Researcher: What surface of the target does the binder cover? The target is the divalent-cation tolerance protein CutA from a Euryarchaeota archaeon, and the binder is an antibody Fv.

Target: MDMRLVLVTHPSKEHAERITRGVIDAKLAACVLVTDVKSFYNWEGTLNEDDEVVTILKTSTDKVKMLKNIFETNHD

Starting design: VH: QVQLVQSGAEVKKPGASVKVSCKASGYDFTAYIIHWVRQAPGQRLEWMGDILAWSSETGYNQKFKGRVTITRDTSASTAYMELSSLRSEDTAVYYCARQNLGAPYSWGQGTLVTVSS VL: DIVMTQSPLSLPVTPGEPASISCRSRQSLSKSKRFHALAWYLQKPGQSPQLLIYKVSNRASGVPDRFSGSGSGTDFTLKISRVEAEDVGVYYCFQMNHSPFTFGGGTKLEIK

Modelled complex:
Amino acid sequence: MDMRLVLVTHPSKEHAERITRGVIDAKLAACVLVTDVKSFYNWEGTLNEDDEVVTILKTSTDKVKMLKNIFETNHD
Amino acid sequence: QVQLVQSGAEVKKPGASVKVSCKASGYDFTAYIIHWVRQAPGQRLEWMGDILAWSSETGYNQKFKGRVTITRDTSASTAYMELSSLRSEDTAVYYCARQNLGAPYSWGQGTLVTVSS
Amino acid sequence: DIVMTQSPLSLPVTPGEPASISCRSRQSLSKSKRFHALAWYLQKPGQSPQLLIYKVSNRASGVPDRFSGSGSGTDFTLKISRVEAEDVGVYYCFQMNHSPFTFGGGTKLEIK
Repeated sequence: MDMRLVLVTHPSKEHAERITRGVIDAKLAACVLVTDVKSFYNWEGTLNEDDEVVTILKTSTDKVKMLKNIFETNHD
Repeated sequence: QVQLVQSGAEVKKPGASVKVSCKASGYDFTAYIIHWVRQAPGQRLEWMGDILAWSSETGYNQKFKGRVTITRDTSASTAYMELSSLRSEDTAVYYCARQNLGAPYSWGQGTLVTVSS
Repeated sequence: DIVMTQSPLSLPVTPGEPASISCRSRQSLSKSKRFHALAWYLQKPGQSPQLLIYKVSNRASGVPDRFSGSGSGTDFTLKISRVEAEDVGVYYCFQMNHSPFTFGGGTKLEIK
């Protein structure tokens, strides 16, 4: 059983923490790291820089599909 | 086909409680968030809260804190919303909706709850 | 709570003409362009709400391309390029950036 890392960005720390509690409670990840990051991206021809929150989920291969489905409802 | 089928209409007295069910089919119930939204006659839609079906973690609109309880039963693929201490202002159609694409996407048919003295 | 204000409240439109509905939040939903969880719904008489637009500008499955959304920060717009009779109903914007999630007051689109 291989370990996988799943990275998810969140609109807020509140959102990240709520999702994290749900994921840990359901045993979908062994560990979740929550960190602040700076993001860079182009939007409508303009470079944007934002402060964002990322969760890094340490999980197993057999849990990745469910995690992806969960985050597709909340993330692109 | 994704379907959310809600329990039938209810008539309640002030001070009573109501529990509305939302039975899901056509998808993996445990992979999605279920929202509860109500609409009083002639009024806007109002978000009440939600539940992460994979865990039971809930989020509530503070307006309803202490009166609303959202739960789910994964073996029955069913979400529930219970509203206590009912008042006439709670007369509304109550909807459940499954989140997809970052928004409530698939909606139940609605459950009319009438609170009258 | 983030108050979402829609205008106009009532929008009579001649079939075939364009329509534009404004939704304004009391405060910015996000500083980031890609984190606006702003949706638009149509509620036809006697029906459950139907998702039209998610994340400001993305059409939900099966929604005609005459519907488009735009905006950021505090100002959001739903446009219908050519109104059809089936478009009558109440339109709501909805934000999911900050709990509690909130709907706009609605805009009733009518054929005149």

Modeller: It covers two helices and a neighbouring patch of strands. VH meets the helices around Arg18 and Thr73, while VL CDR-L1 lies against Tyr41, Trp43 and Glu52. Numbering is sequential along each chain, and residues without VH or VL belong to the target. Every structure and outcome here is predicted, with no binding measurements behind it.

Researcher: The starting design is our first template. Would you expect tyrosine in place of VH Gly102 to weaken binding?

Modeller: No, comparable binding is expected. The CDR-H3 glycine makes a backbone hydrogen bond with Thr73. Tyrosine instead packs on Pro11 and His75 and hydrogen-bonds to His75, while VL Arg34 loses Trp43. Gains and losses may cancel, and the template stays.

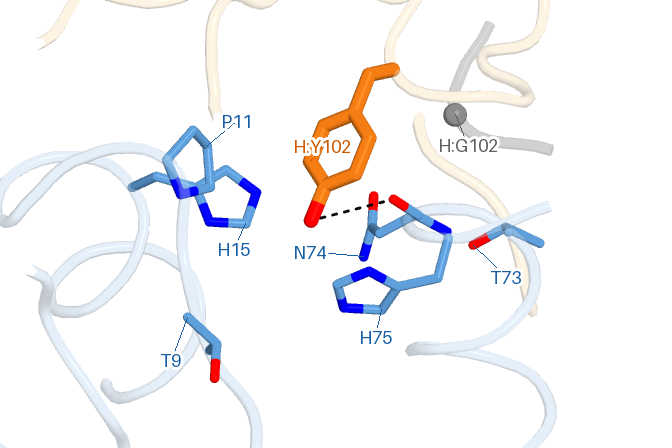
Tyrosine in place of VH Gly102 near Pro11 and His75, with the old side chain gray, the new one orange and target residues blue. The close-ups each come from a single predicted structure, whose polar contacts are dashed; the discussion ignores those that don't recur across predictions.

Researcher: Is the binder stronger or weaker with valine in place of VH Ser55 and tyrosine in place of VL Lys33?

Modeller: Predicted weaker. In the template, the serine rests on Gly22 and the lysine on Trp43, with a backbone hydrogen bond to Tyr41. The variant has no reliable placement, so this round cannot assign blame.

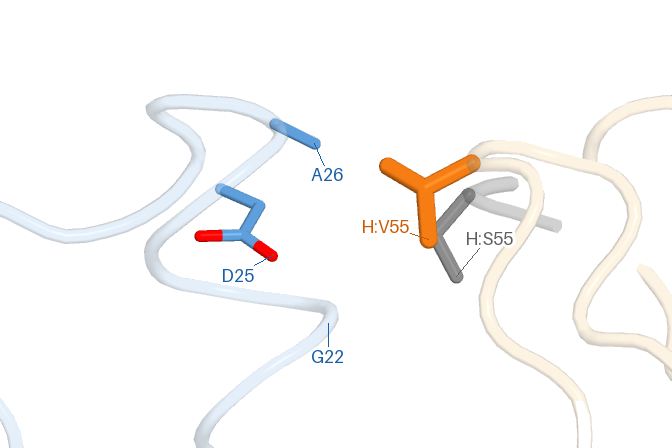
Valine in place of VH Ser55, with Gly22, Asp25 and Ala26.

Researcher: Estimate the effect of arginine in place of VH Asn100 plus lysine in place of VL Asn58.

Modeller: They likely improve binding, and this becomes the template. VH Arg100 only grazes Thr73 and Asn74, much as the asparagine grazed Thr73, and VL position 58 has no lasting contact either way. Elsewhere, VH Ser55 gains Asp25, VH Glu57 gains Arg18, and VH Gly102 forms a backbone hydrogen bond with Asn74. The benefit looks indirect, and neither mutation can be singled out.

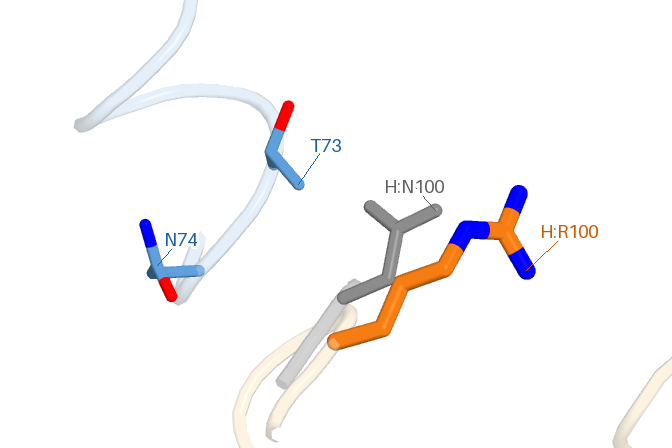
Arginine in place of VH Asn100, with Thr73 and Asn74.

Researcher: True or false: tyrosine in place of both VH Leu101 and VL Arg34 leaves binding about equal?

Modeller: False; it is predicted to bind worse, with no dependable pose. The leucine's backbone bonds to Thr73, while the arginine packs on Tyr41 and Trp43 and pairs with Glu52. Tyrosine cannot make that salt bridge, though either mutation could be responsible.

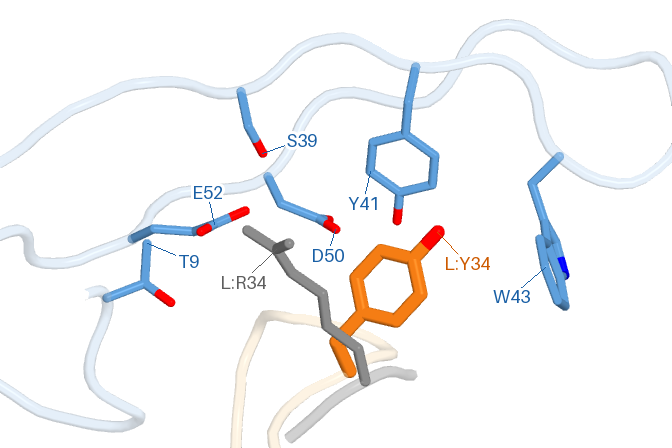
Tyrosine in place of VL Arg34, with Tyr41, Trp43 and Glu52.

Researcher: With leucine in place of VL Ala37, does binding match, exceed or fall short of the template's?

Modeller: It exceeds it in the prediction, so leucine is carried forward. Alanine has no stable contact, whereas leucine just reaches Pro11, and VL Ser32 switches its hydrogen bond from Asp50 to Glu52. So light a touch explains little; the larger side chain may help position CDR-L1.

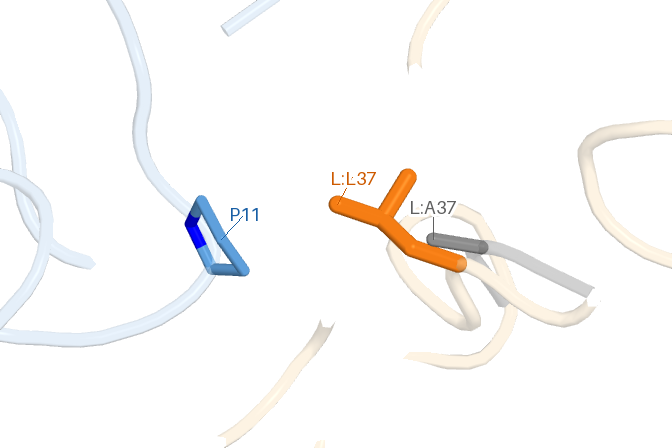
Leucine in place of VL Ala37, with Pro11.

Researcher: Does tyrosine in place of VL Lys33, on its own, make binding better?

Modeller: No, predicted binding stays about the same, as does the template. Tyrosine keeps the backbone bond to Tyr41 and the packing on Trp43, and packs on Asn48 where lysine hydrogen-bonds to it. That tolerance casts suspicion on VH Val55 in the earlier pair, although the template has since changed.

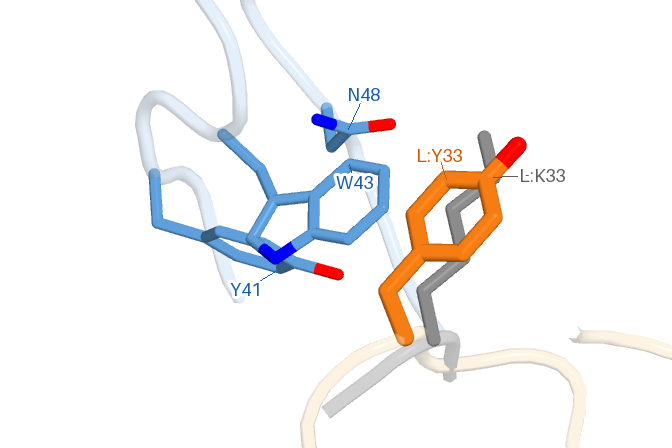
Tyrosine in place of VL Lys33, with Tyr41, Trp43 and Asn48.

Researcher: Would you anticipate weaker binding with alanine in place of VL Ser99?

Modeller: No, I anticipate similar binding. This CDR-L3 serine merely brushes Glu14 and alanine has no persistent contact, so the hydroxyl seems dispensable. The template is unchanged.

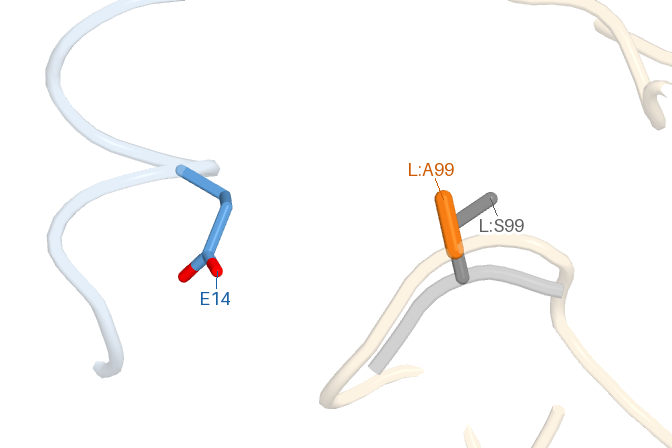
Alanine in place of VL Ser99, with Glu14.

Researcher: Stronger or weaker, with isoleucine in place of VH Ala31 and tyrosine in place of VH Glu57?

Modeller: Neither; it is modelled about on par, and neither mutation is kept. Isoleucine preserves alanine's backbone bond to Asn74 and adds packing on Asn69, Ile70 and Thr73. Tyrosine still lies against Arg18, Arg21 and Gly22 but forfeits the salt bridge to Arg21, and VH Leu52 loses Arg18. Those losses may offset the added packing.

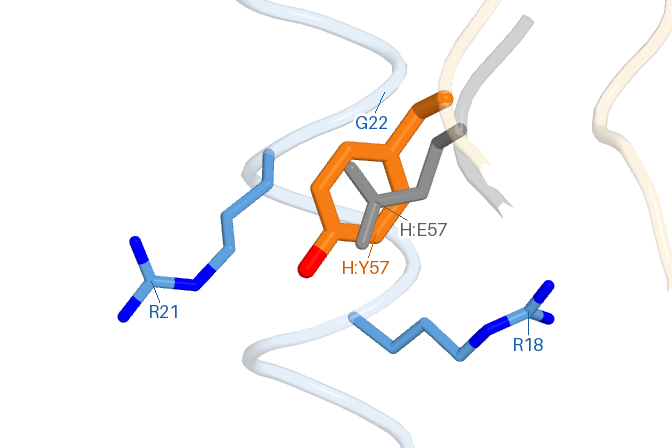
Tyrosine in place of VH Glu57, with Arg18, Arg21 and Gly22.

Researcher: What is your estimate for tyrosine in place of VH Ser55?

Modeller: It likely impairs binding severely, and no convincing pose emerges. The CDR-H2 serine sits against Gly22 and Asp25. Glycine lets a partner come very close to a helix, probably too close to leave room for a ring.

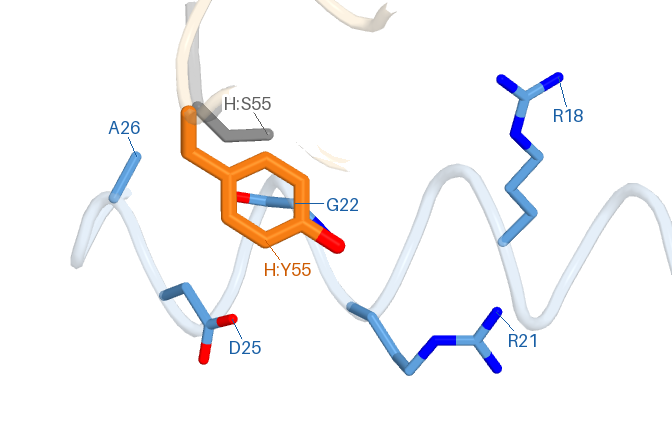
Tyrosine in place of VH Ser55, with Gly22 and Asp25.

Researcher: True or false: with alanine in place of VH Leu52 and glycine in place of VL Arg34, binding is about equal?

Modeller: False; it is predicted to be far worse, with the placement uncertain. The mutations remove the leucine that packs on Arg18 and the arginine that engages Tyr41, Trp43 and Glu52. Either loss could matter.

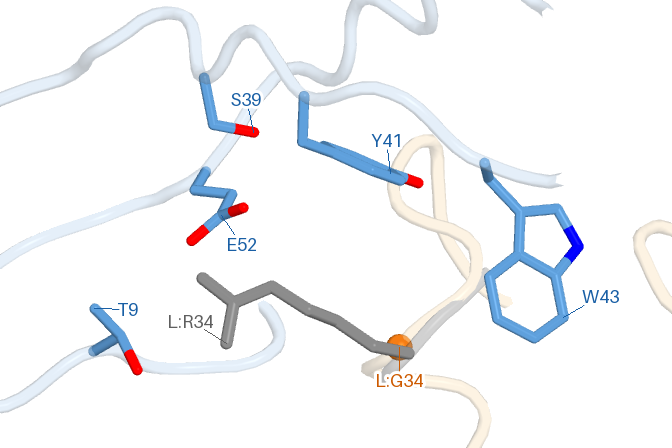
Glycine in place of VL Arg34, with Tyr41, Trp43 and Glu52.

Researcher: Does valine in place of VH Ile51 retain, exceed or fall short of the template's binding?

Modeller: It is predicted to retain it. Both residues only skim Arg18, so one carbon fewer changes little at the interface. The template stands.

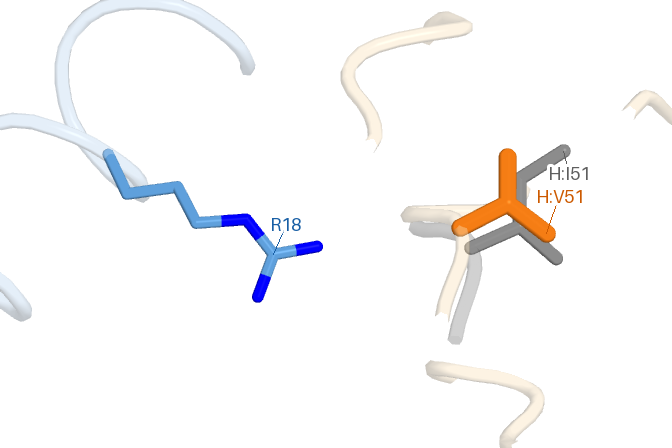
Valine in place of VH Ile51, with Arg18.

Researcher: Does asparagine in place of VH Tyr32 improve binding?

Modeller: No, computed binding is about level, and the template holds. Tyrosine packs on Thr73, while asparagine only brushes Thr73 and Asn74. The ring apparently contributes little.

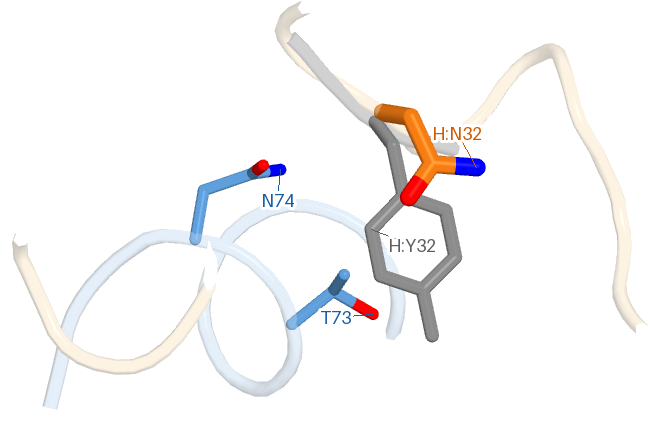
Asparagine in place of VH Tyr32, with Thr73 and Asn74.

Researcher: Would you expect weaker binding with asparagine in place of VH Ser55 and aspartate in place of VL Asn97?

Modeller: Yes, far weaker binding is expected, without a trustworthy pose. VH Ser55 fits against Gly22 and Asp25, whereas VL Asn97 hardly reaches Pro11 and Ser12. Crowding at VH position 55 would fit earlier rounds, but the new charge on VL could also hurt.

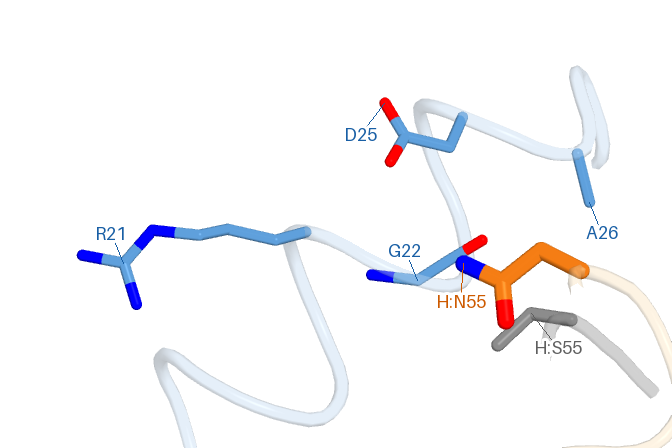
Asparagine in place of VH Ser55, with Gly22 and Asp25.

Researcher: Is isoleucine in place of VH Leu52 stronger or weaker?

Modeller: Predicted much weaker, and the complex no longer settles into a clear pose. Leucine packs on Arg18. Isoleucine is the same size but branches nearer the backbone, so shape seems to matter beyond hydrophobicity.

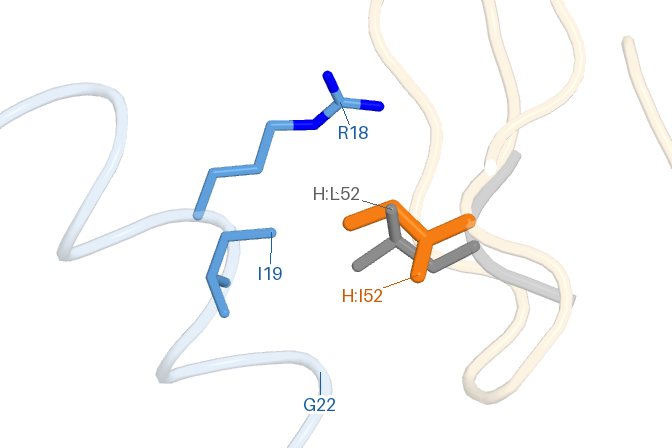
Isoleucine in place of VH Leu52, with Arg18, Ile19 and Gly22.

Researcher: Estimate what tyrosine in place of VL Lys31 does.

Modeller: It likely maintains binding, leaving the template as it is. Lysine grazes Asp50 and Asp51, tyrosine only Asp50, and VL Ser32 moves its hydrogen bond from Glu52 back to Asp50. The positive charge seems unnecessary despite the acidic neighbours.

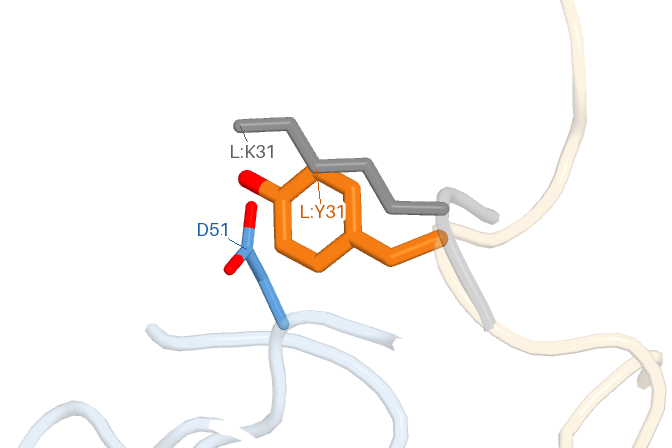
Tyrosine in place of VL Lys31, with Asp51.

Researcher: True or false: isoleucine in place of VH Ala31 with tyrosine in place of VH Gly102 leaves binding about equal?

Modeller: False; it is predicted to bind far better and becomes the template. Both positions keep their backbone bonds to Asn74. Isoleucine adds packing on Asn69, Ile70 and Thr73, while tyrosine covers Pro11, His75 and Asp76 and hydrogen-bonds to His75. VH Leu101 gains a backbone bond with His75, VH Trp54 reaches Ile19, and VL Lys55 reaches Asp76. Each mutation appeared earlier in a neutral round, in a different setting, so they may reinforce each other or depend on that setting.

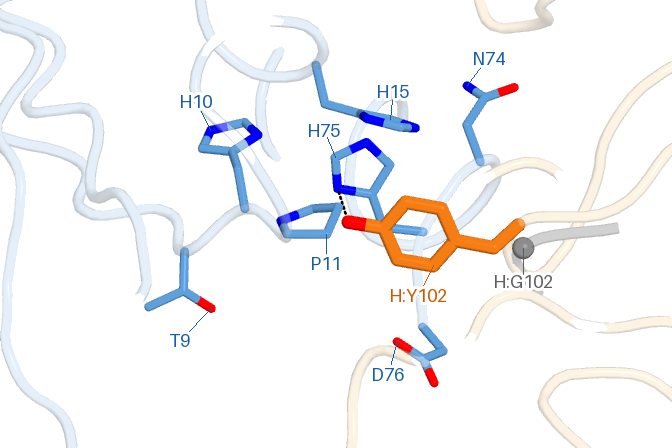
Tyrosine in place of VH Gly102, with Pro11, Asn74, His75 and Asp76.

Researcher: With glutamate in place of VH Asp50 and methionine in place of VH Ser55, does binding match, exceed or fall short of the template's?

Modeller: It falls far short in the prediction. Glutamate keeps the salt bridge to Arg18 and adds packing there, and methionine still touches Gly22 and Asp25. However, VH Ile31 loses Thr73, VH Glu57 loses its packing on Arg18, and VH Leu101 loses its bond with His75. Either longer side chain may nudge VH out of position.

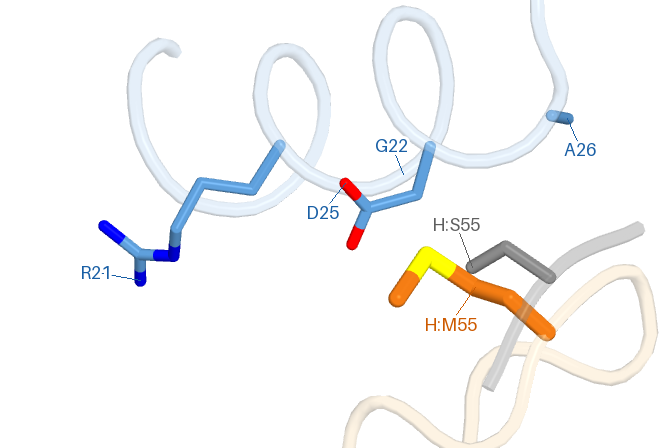
Methionine in place of VH Ser55, with Gly22 and Asp25.

Researcher: Which design is best overall?

Modeller: The one carrying VH Ile31, Arg100 and Tyr102 with VL Leu37 and Lys58. It is predicted to bind far better than the start, with moderate confidence in its interface.

Final design: VH: QVQLVQSGAEVKKPGASVKVSCKASGYDFTIYIIHWVRQAPGQRLEWMGDILAWSSETGYNQKFKGRVTITRDTSASTAYMELSSLRSEDTAVYYCARQRLYAPYSWGQGTLVTVSS VL: DIVMTQSPLSLPVTPGEPASISCRSRQSLSKSKRFHLLAWYLQKPGQSPQLLIYKVSKRASGVPDRFSGSGSGTDFTLKISRVEAEDVGVYYCFQMNHSPFTFGGGTKLEIK

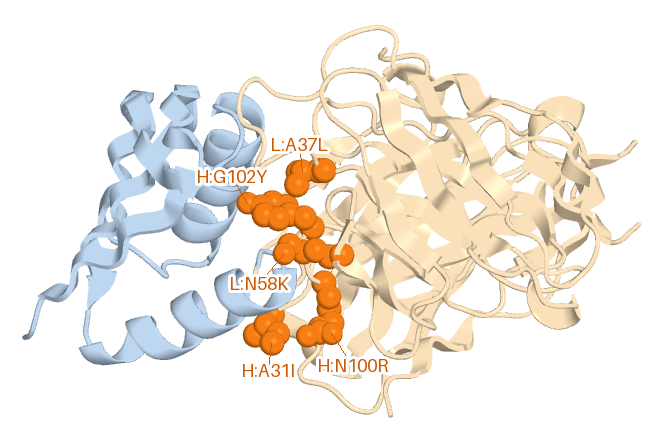
The final complex, with the target pale blue, the binder pale orange and side chains that differ from the start as orange spheres.

Researcher: What does this target want from a binder?

Modeller: The predictions favor backbone hydrogen bonds from CDR-H1 and CDR-H3 to the stretch from Thr73 to His75, flanked by hydrophobic VH Ile31 and aromatic VH Tyr102 together. Arg18 and Arg21 suit acidic partners, VH Asp50 and Glu57, with VH Leu52 packing on Arg18 and VH Trp54 on Ile19 and Ile70. In VL, they favor leucine at 37, Arg34 against Tyr41 and Glu52, and Phe35 over His10 and Pro11. VL positions 31, 33 and 99 and VH positions 32 and 51 look more forgiving.

They disfavor reshaping VH Leu52 or enlarging VH Ser55 beside Gly22. Replacing VL Arg34 also looks risky, though that evidence comes only from paired mutations.